User: A tyrosine on a strand of my target, a DUF2023 domain-containing protein, faces the light chain of an antibody Fv. What surrounds it in the starting design?

Target: MEVFRHHIYEFKKGLRNLILHTAPLGDVPEIERTLQAQGIAYRLAYLKNGHVNVFFGSSDCIRVLEIIGKNNLCDFTKEEDFILGIMLGYGRLEECRRFISLSPRGAAESCAAD

Starting Fv: VH: QVQLQESGPGLVKPSETLSLTCTVSGFSVSDYNLHWVRQAPGKGLEWLGVIVYAVITRYNTPFTSRLTISVDTSKNQFSLKLSSVTAADTAVYYCARQDYQSLAHWGQGTLVTVSS VL: EIVLTQSPDFQSVTPKEKVTITCRASQSVSRYLHWYQQKPDQSPKLLIKHAFSLLSGIPSRFSGSGSGTDFTLTINSLEAEDAATYYCQQFNNYPYTFGQGTKLEIK

Structure prediction before any mutation:
């Protein structure tokens, strides 16, 4: 929860437009209450290991994820994965190199659907 | 106060187009994913489709050639048109608003009967 | 398309008994499974989202469990007002789909 509150601080300072916060399932009720109370858009992506990826931030970034309409990151096309990386604020050149090489994302951003 | 209300004709002739409107209040149709769901008499719920933030539509597979979901932001309404109807399209039709990743708000439903 | 199969289709139950309704998905839906209650002549009402999360205002006698393909809705001490038809819905992949429903009646 301390890391989660720091992520909210970063978002509110305008340092990041979309945040990926990985949390145990037990934290979800408090995370949802906090984001809802502050009017922050979010989307949950459940993982097999009893964890969840919480995407939160700009409503436009969450709208892009909703338009893609896939809960399992394994099902993202390379174009959709590139869009996600850019929204998360990853290095633009690194994301271009990944796209050209067709490299998959690291484990923390992998498709670990339950 | 989030409210959704379906409206349209209760009787439609076979081969014609079924047309329904959902009038909403308490929110803008352009800010949410908005769904249509139907229920044939004595049967279960069937998802028809969604319009995502007034941008893109997705339809259930059997309806891709007959179903149109559209938005009128000036009237704060979204609509369903189902062409070439048969008696199998007789159902209660519901509009619903998506909250995050679930359907939390529903209209009261309107019965449409397809009959000669 | 992900097919959801509920069991049983119908159950007549005595008040205060524990009721268990199951929903089986034809492929994994992760935790994106919701439970709805529908009373006669009413719209569906969302009870549980994401397999286990109880909506505000829903009595604590309702609970949900499961992940992947096998899900359960439990009513621990049935009340007369719980007589309704219950639907599961997957919200993992388009097209979204509902189970066929489970009708509960009071003996």
């Amino acid at each position: 929860m301390e890391v989660f509150r720091h992520h909210i601080y970063e978002f509110k300072k305008g340092l990041r437009n979309l945040i990926l916060h990985t949390a145990p399932l037990g934290d979800v009720p408090e995370i949802e209450r906090t984001l809802q109370a502050q009017g922050i858009a979010y989307r949950l992506a459940y993982l097999k290991n009893g964890h969840v990826n919480v995407f939160f931030g700009s409503s436009d970034c969450i709208r892009v994820l909703e338009i893609i309409g896939k809960n399992n990151l394994c099902d993202f096309t390379k174009e959709e994965d590139f869009i996600l990386g850019i929204m998360l604020g990853y290095g633009r050149l690194e994301e271009c190199r990944r796209f050209i090489s067709l490299s998959p994302r690291g484990a923390a951003e992998s498709c670990a659907a339950d | 106060q989030v409210q959704l209300q379906e409206s349209g004709p209760g009787l439609v002739k076979p081969s014609e187009t079924l047309s329904l409107t959902c009038t909403v209040s308490g929110f803008s149709v352009s800010d949410y994913n908005l769904h249509w769901v139907r229920q044939a008499p004595g049967k279960g719920l069937e998802w028809l489709g969604v319009i995502v933030y007034a941008v893109i539509t997705r339809y259930n597979t059997p309806f891709t050639s007959r179903l149109t979901i559209s938005v009128d932001t000036s009237k704060n309404q979204f609509s369903l048109k189902l062409s070439s109807v048969t008696a199998a399209d007789t159902a209660v039709y519901y509009c619903a608003r998506q909250d995050y990743q679930s359907l939390a708000h529903w209209g009261q439903g309107t019965l449409v009967t397809v009959s000669s | 398309e992900i097919v959801l199969t509920q069991s049983p289709d119908f159950q007549s139950v005595t008040p205060k008994e524990k009721v268990t309704i199951t929903c089986r998905a034809s492929q994994s839906v992760s935790r994106y499974l919701h439970w709805y209650q529908q009373k006669p002549d009413q719209s569906p009402k969302l009870l549980i989202k994401h397999a286990f999360s109880l909506l505000s205002g829903i009595p604590s006698r309702f609970s949900g469990s499961g992940s992947g393909t096998d899900f359960t809705l439990t009513i621990n001490s049935l009340e007369a007002e719980d007589a309704a038809t219950y639907y599961c819905q997957q919200f993992n992949n388009y097209p979204y789909t509902f189970g066929q429903g489970t009708k509960l009646e009071i003996k």

Model: That is target Y46, which meets R31, Y32 and H50 of the light chain (LC). The heavy chain (HC) covers target Y42 to L44 on the same strand, plus helical residues including Q36, R63, E66 and I67. Numbering is sequential along each chain. All structures and binding effects here are computed predictions, with no experimental measurements behind them. Each variant is compared with the reference, the best design so far.

User: What does LC R31I do?

Model: LC R31I is predicted to impair binding severely. In CDR-L1, the arginine lies against target L25 and Y46 and forms a salt bridge with target D114. The isoleucine variant cannot be placed reliably on the target, so its contacts offer no explanation. The starting design remains the reference.

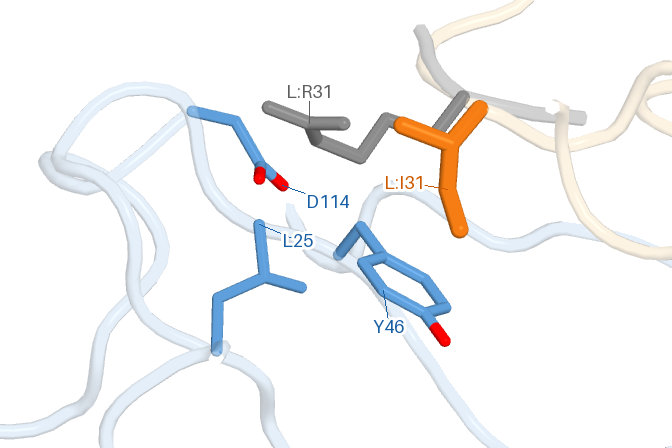
LC R31I, with the old side chain in gray, the new one in orange, and target L25, Y46 and D114 in blue. The close-ups each come from a single predicted structure, whose polar contacts are dashed; only those that persist from model to model count as bonds in the text.

User: And LC R31Y?

Model: LC R31Y is predicted to improve binding, and this variant becomes the reference. Tyrosine keeps the packing against target L25 and Y46. The salt bridge to target D114 goes, as do the contacts of LC S28, S30 and S67 with that residue, which therefore seems dispensable. The patch may prefer a long side chain with a flat face, something arginine and tyrosine offer and isoleucine lacks.

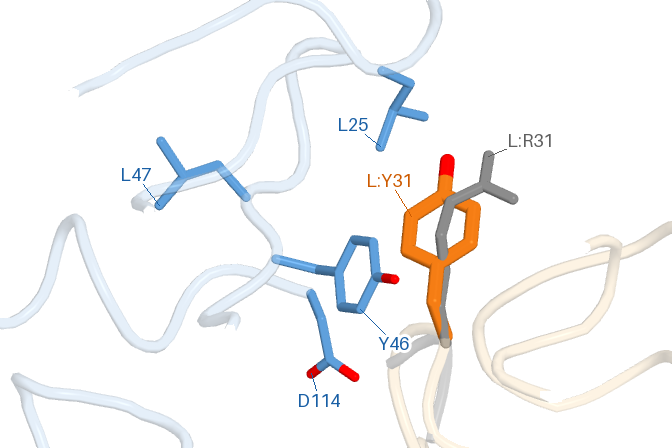
LC R31Y beside target L25, Y46, L47 and D114.

User: How does LC S53T fare?

Model: Predicted binding is about the same with LC S53T, so the edit is not kept. This CDR-L2 serine has no consistent contact with the target, and threonine only grazes target E32. Its extra methyl group apparently has little to do here.

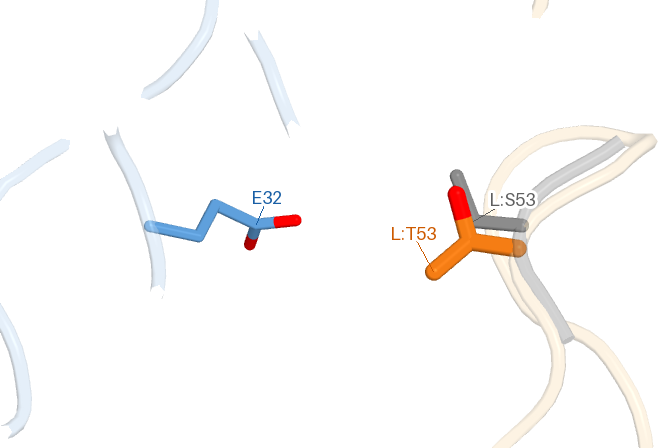
LC S53T near target E32.

User: What about HC Y100H?

Model: HC Y100H leaves predicted binding essentially unchanged, and the reference stands. The CDR-H3 tyrosine rests against target Q36 and Y42, while histidine retains only Y42. A smaller aromatic ring seems able to do much the same job.

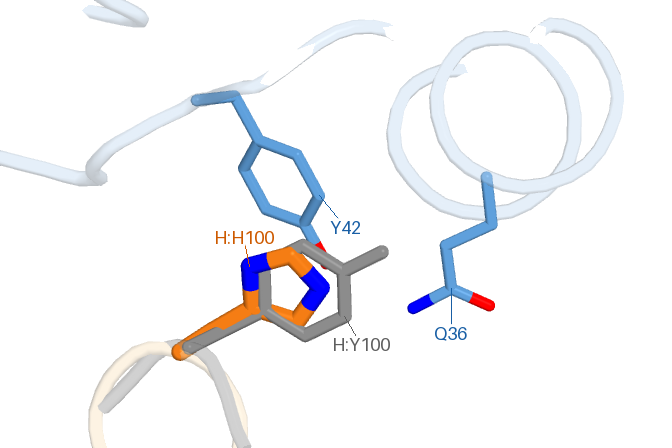
HC Y100H with target Q36 and Y42.

User: What happens with LC Y32V?

Model: LC Y32V is predicted to impair binding greatly, so tyrosine stays. This CDR-L1 residue hydrogen-bonds to the backbone of target L44 and Y46 and packs against target Y46 and N71. Valine makes no lasting contact, probably because it is too short to reach the strand, and its side chain cannot form hydrogen bonds.

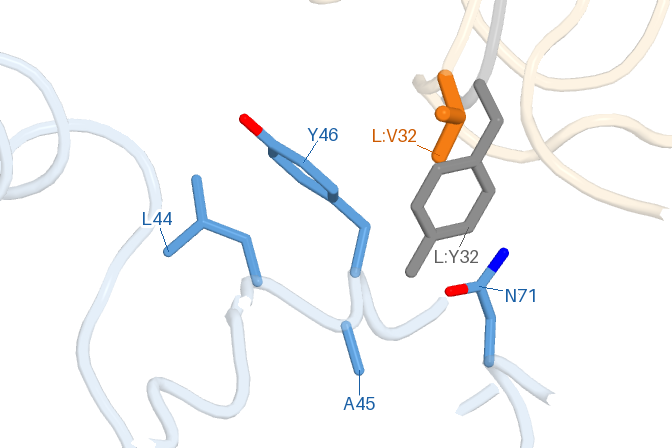
LC Y32V facing target L44, A45, Y46 and N71.

User: And HC Y53P?

Model: HC Y53P is predicted to impair binding and is set aside. The CDR-H2 tyrosine lies against target R63 and E66, whereas proline merely brushes R63. The salt bridge from HC D31 to target R63 also disappears, along with the packing of HC V52 against target I67. Proline restricts the backbone, so it may shift the loop as well as remove the aromatic surface.

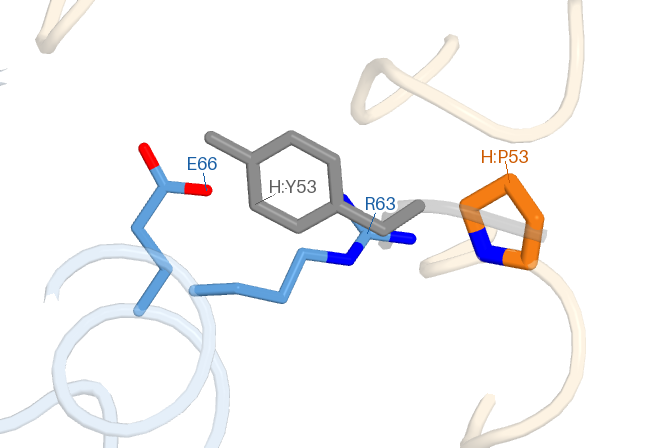
HC Y53P beside target R63 and E66.

User: What comes of HC V55G, in the same loop?

Model: HC V55G makes no appreciable difference to predicted binding, and the reference keeps valine. Valine touches target I67 and glycine gives up that contact, which suggests that this piece of hydrophobic packing contributes little.

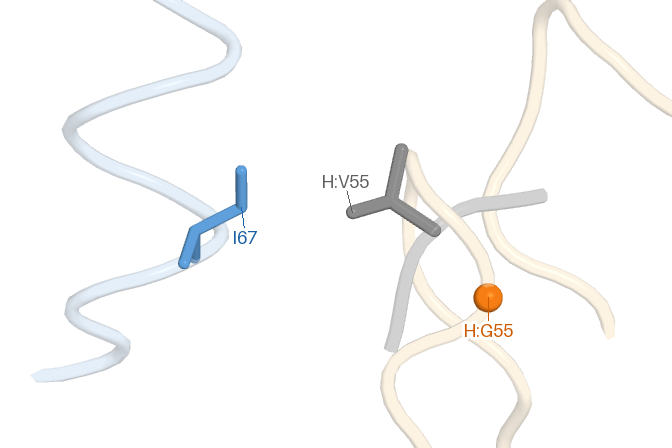
HC V55G near target I67.

User: How about LC Y32R?

Model: LC Y32R is predicted to impair binding sharply and is dropped. No dependable bound arrangement emerges, so the arginine's contacts are unknown. Together with the valine result, this suggests that the position needs tyrosine's particular geometry, a rigid ring holding a hydroxyl against the target's backbone.

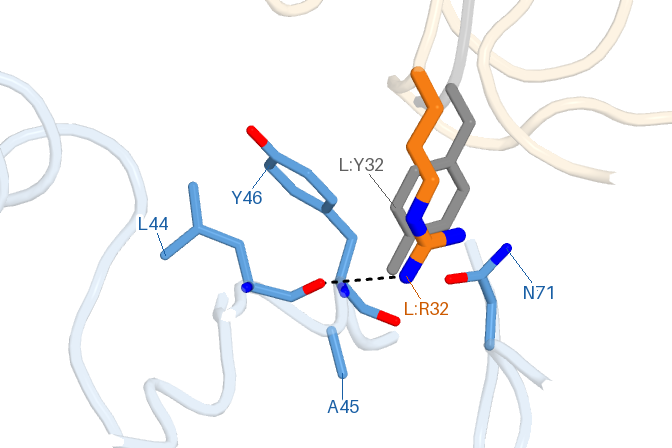
LC Y32R with target L44, A45, Y46 and N71.

User: What does LC N92Y change?

Model: With LC N92Y, predicted binding stays roughly level, and asparagine is retained. Both residues hydrogen-bond to target N71 through their own backbone in CDR-L3. Asparagine adds a side-chain hydrogen bond to N71, which tyrosine replaces with packing, apparently an even trade.

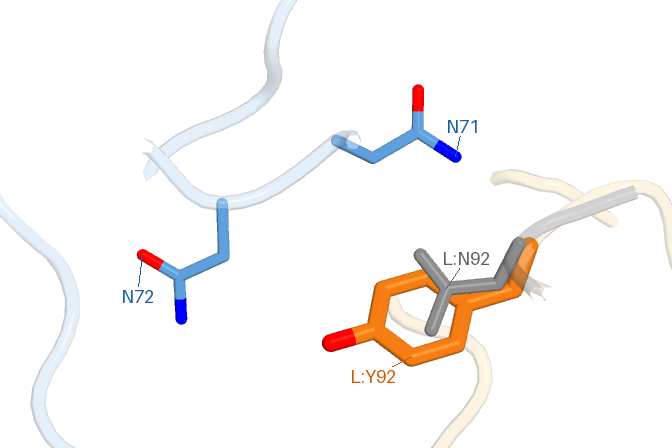
LC N92Y beside target N71 and N72.

User: And HC N33Q?

Model: HC N33Q is predicted to improve binding, and it joins LC R31Y in the reference. Both amides hydrogen-bond from CDR-H1 to target E66, but in the variant HC Y53 also packs against target I67. Glutamine is longer by a methylene group, which may let it reach E66 more comfortably while the neighboring loop settles onto the helix.

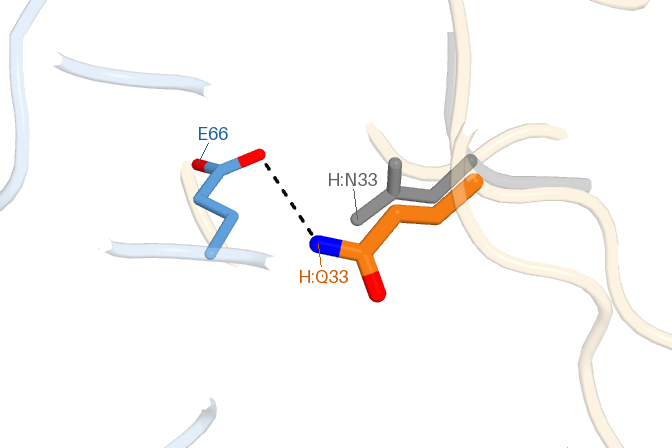
HC N33Q facing target E66.

User: What is the effect of HC V52P?

Model: HC V52P is predicted to impair binding, so valine remains. It sits against target I67, which proline hardly reaches. The cost could come from reduced hydrophobic contact, a constrained CDR-H2 backbone, or both.

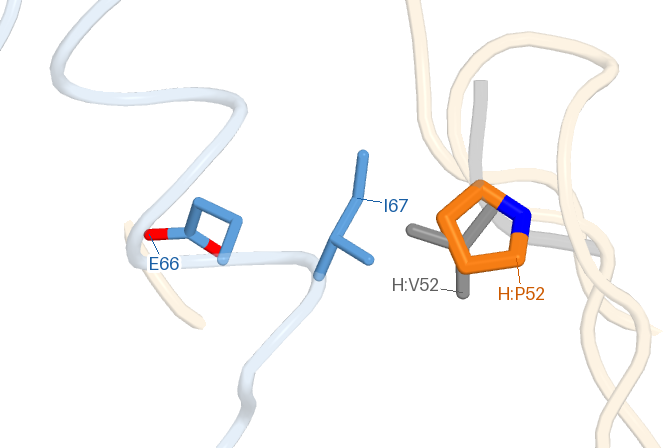
HC V52P near target E66 and I67.

User: How does HC Q101Y turn out?

Model: HC Q101Y is predicted to impair binding by a wide margin and is not adopted. Like glutamine, tyrosine at this CDR-H3 position packs against target R43 and L44 and hydrogen-bonds to the L44 backbone. The losses are on the other chain: LC H50 no longer packs against target L44, LC F52 leaves target Y46, and LC N92 loses its side-chain bond to target N71. The bulky ring may nudge the light chain out of position.

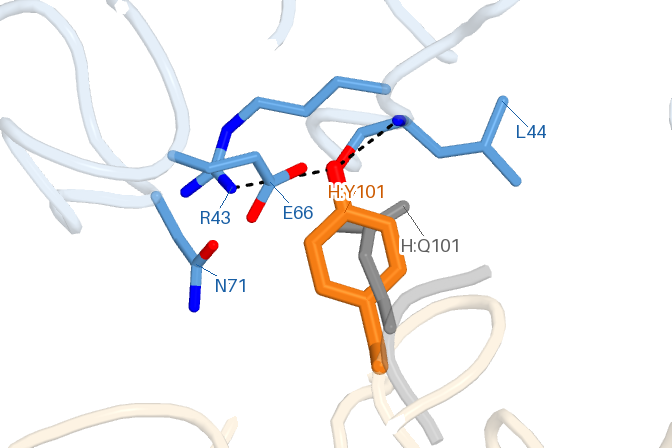
HC Q101Y among target R43, L44, E66 and N71.

User: What about HC Y100K?

Model: HC Y100K is predicted to impair binding heavily, and the reference holds. Lysine keeps contact with target Y42 but loses Q36, while LC H50 and F52 lose their packing against target L44 and Y46, respectively. Histidine also gives up Q36 in the earlier variant without a penalty, so the likelier causes are the missing ring, the added charge or the disturbance to the light chain.

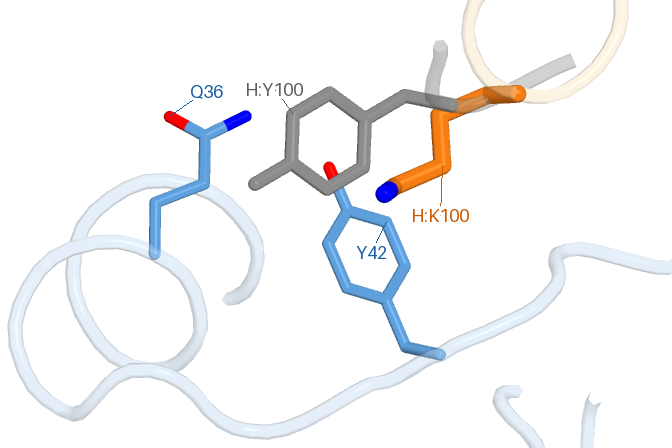
HC Y100K beside target Q36 and Y42.

User: And HC I56V?

Model: HC I56V is about neutral for predicted binding and is not carried forward. Either side chain only skims target I67 from CDR-H2, so trimming a methyl group probably removes little from the interface.

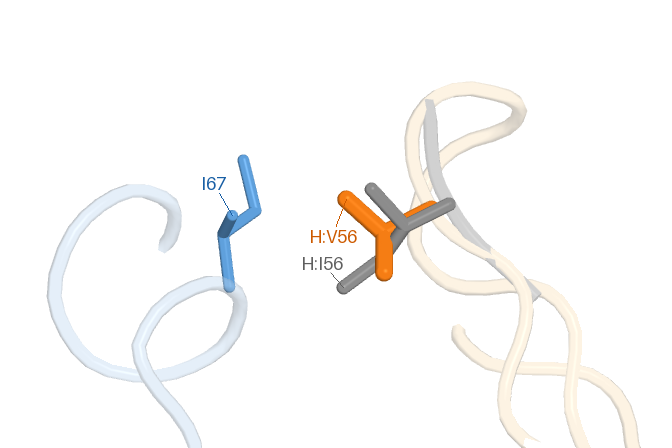
HC I56V near target I67.

User: What does HC Y100H do now that the reference includes HC Q33?

Model: HC Y100H again leaves predicted binding about where it is, and tyrosine stays. This time histidine contacts both target Q36 and Y42, as tyrosine does, while HC V55 loses touch with target I67. That fits the earlier indications that either ring serves and that the V55 contact is optional.

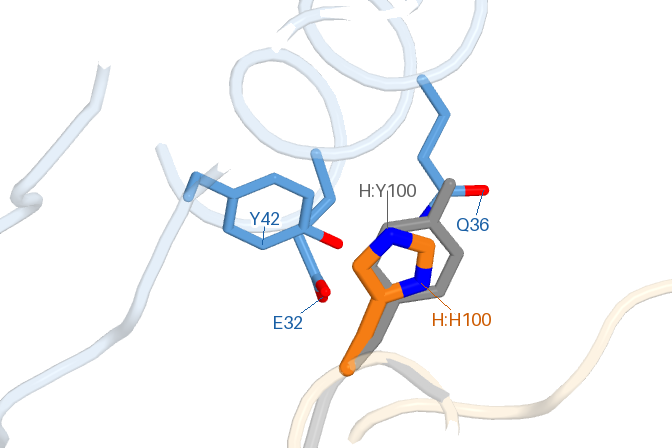
HC Y100H with target E32, Q36 and Y42.

User: Which design comes out best overall?

Model: The one carrying LC R31Y and HC N33Q. Together, these edits are predicted to improve binding greatly over the start, and the interface is modelled with confidence.

Final Fv: VH: QVQLQESGPGLVKPSETLSLTCTVSGFSVSDYQLHWVRQAPGKGLEWLGVIVYAVITRYNTPFTSRLTISVDTSKNQFSLKLSSVTAADTAVYYCARQDYQSLAHWGQGTLVTVSS VL: EIVLTQSPDFQSVTPKEKVTITCRASQSVSYYLHWYQQKPDQSPKLLIKHAFSLLSGIPSRFSGSGSGTDFTLTINSLEAEDAATYYCQQFNNYPYTFGQGTKLEIK

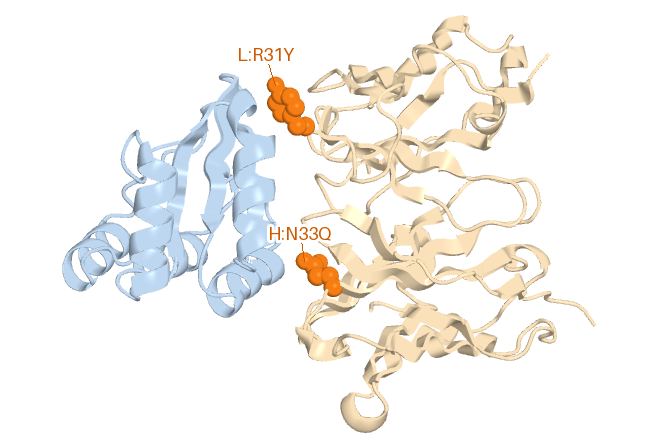
The whole final complex, with the target in pale blue, the binder in pale orange, and the side chains from LC R31Y and HC N33Q as orange spheres.

User: So what does this target want from a binder?

Model: Along the target's strand, the predictions favor aromatic packing combined with hydrogen bonds to the backbone. That means tyrosine at LC 31 against target L25 and Y46, tyrosine at LC 32 reaching the backbone of target L44 and Y46, and tyrosine or histidine at HC 100 against target Y42. Beside target R43 and L44, HC 101 does better with a slender glutamine than with tyrosine.

On the helix, they favor glutamine at HC 33 for target E66, valine at HC 52 against target I67, and tyrosine at HC 53 across target R63, E66 and I67. HC 55, HC 56, LC 53 and LC 92 tolerate the substitutions tried, and contact with target D114 appears unnecessary.

The predictions argue against isoleucine at LC 31, valine or arginine at LC 32, proline at HC 52 or 53, lysine at HC 100 and tyrosine at HC 101. As that tyrosine shows, a side chain can keep its own contacts while others are lost, so the favored residues are those that let both chains sit against the target together.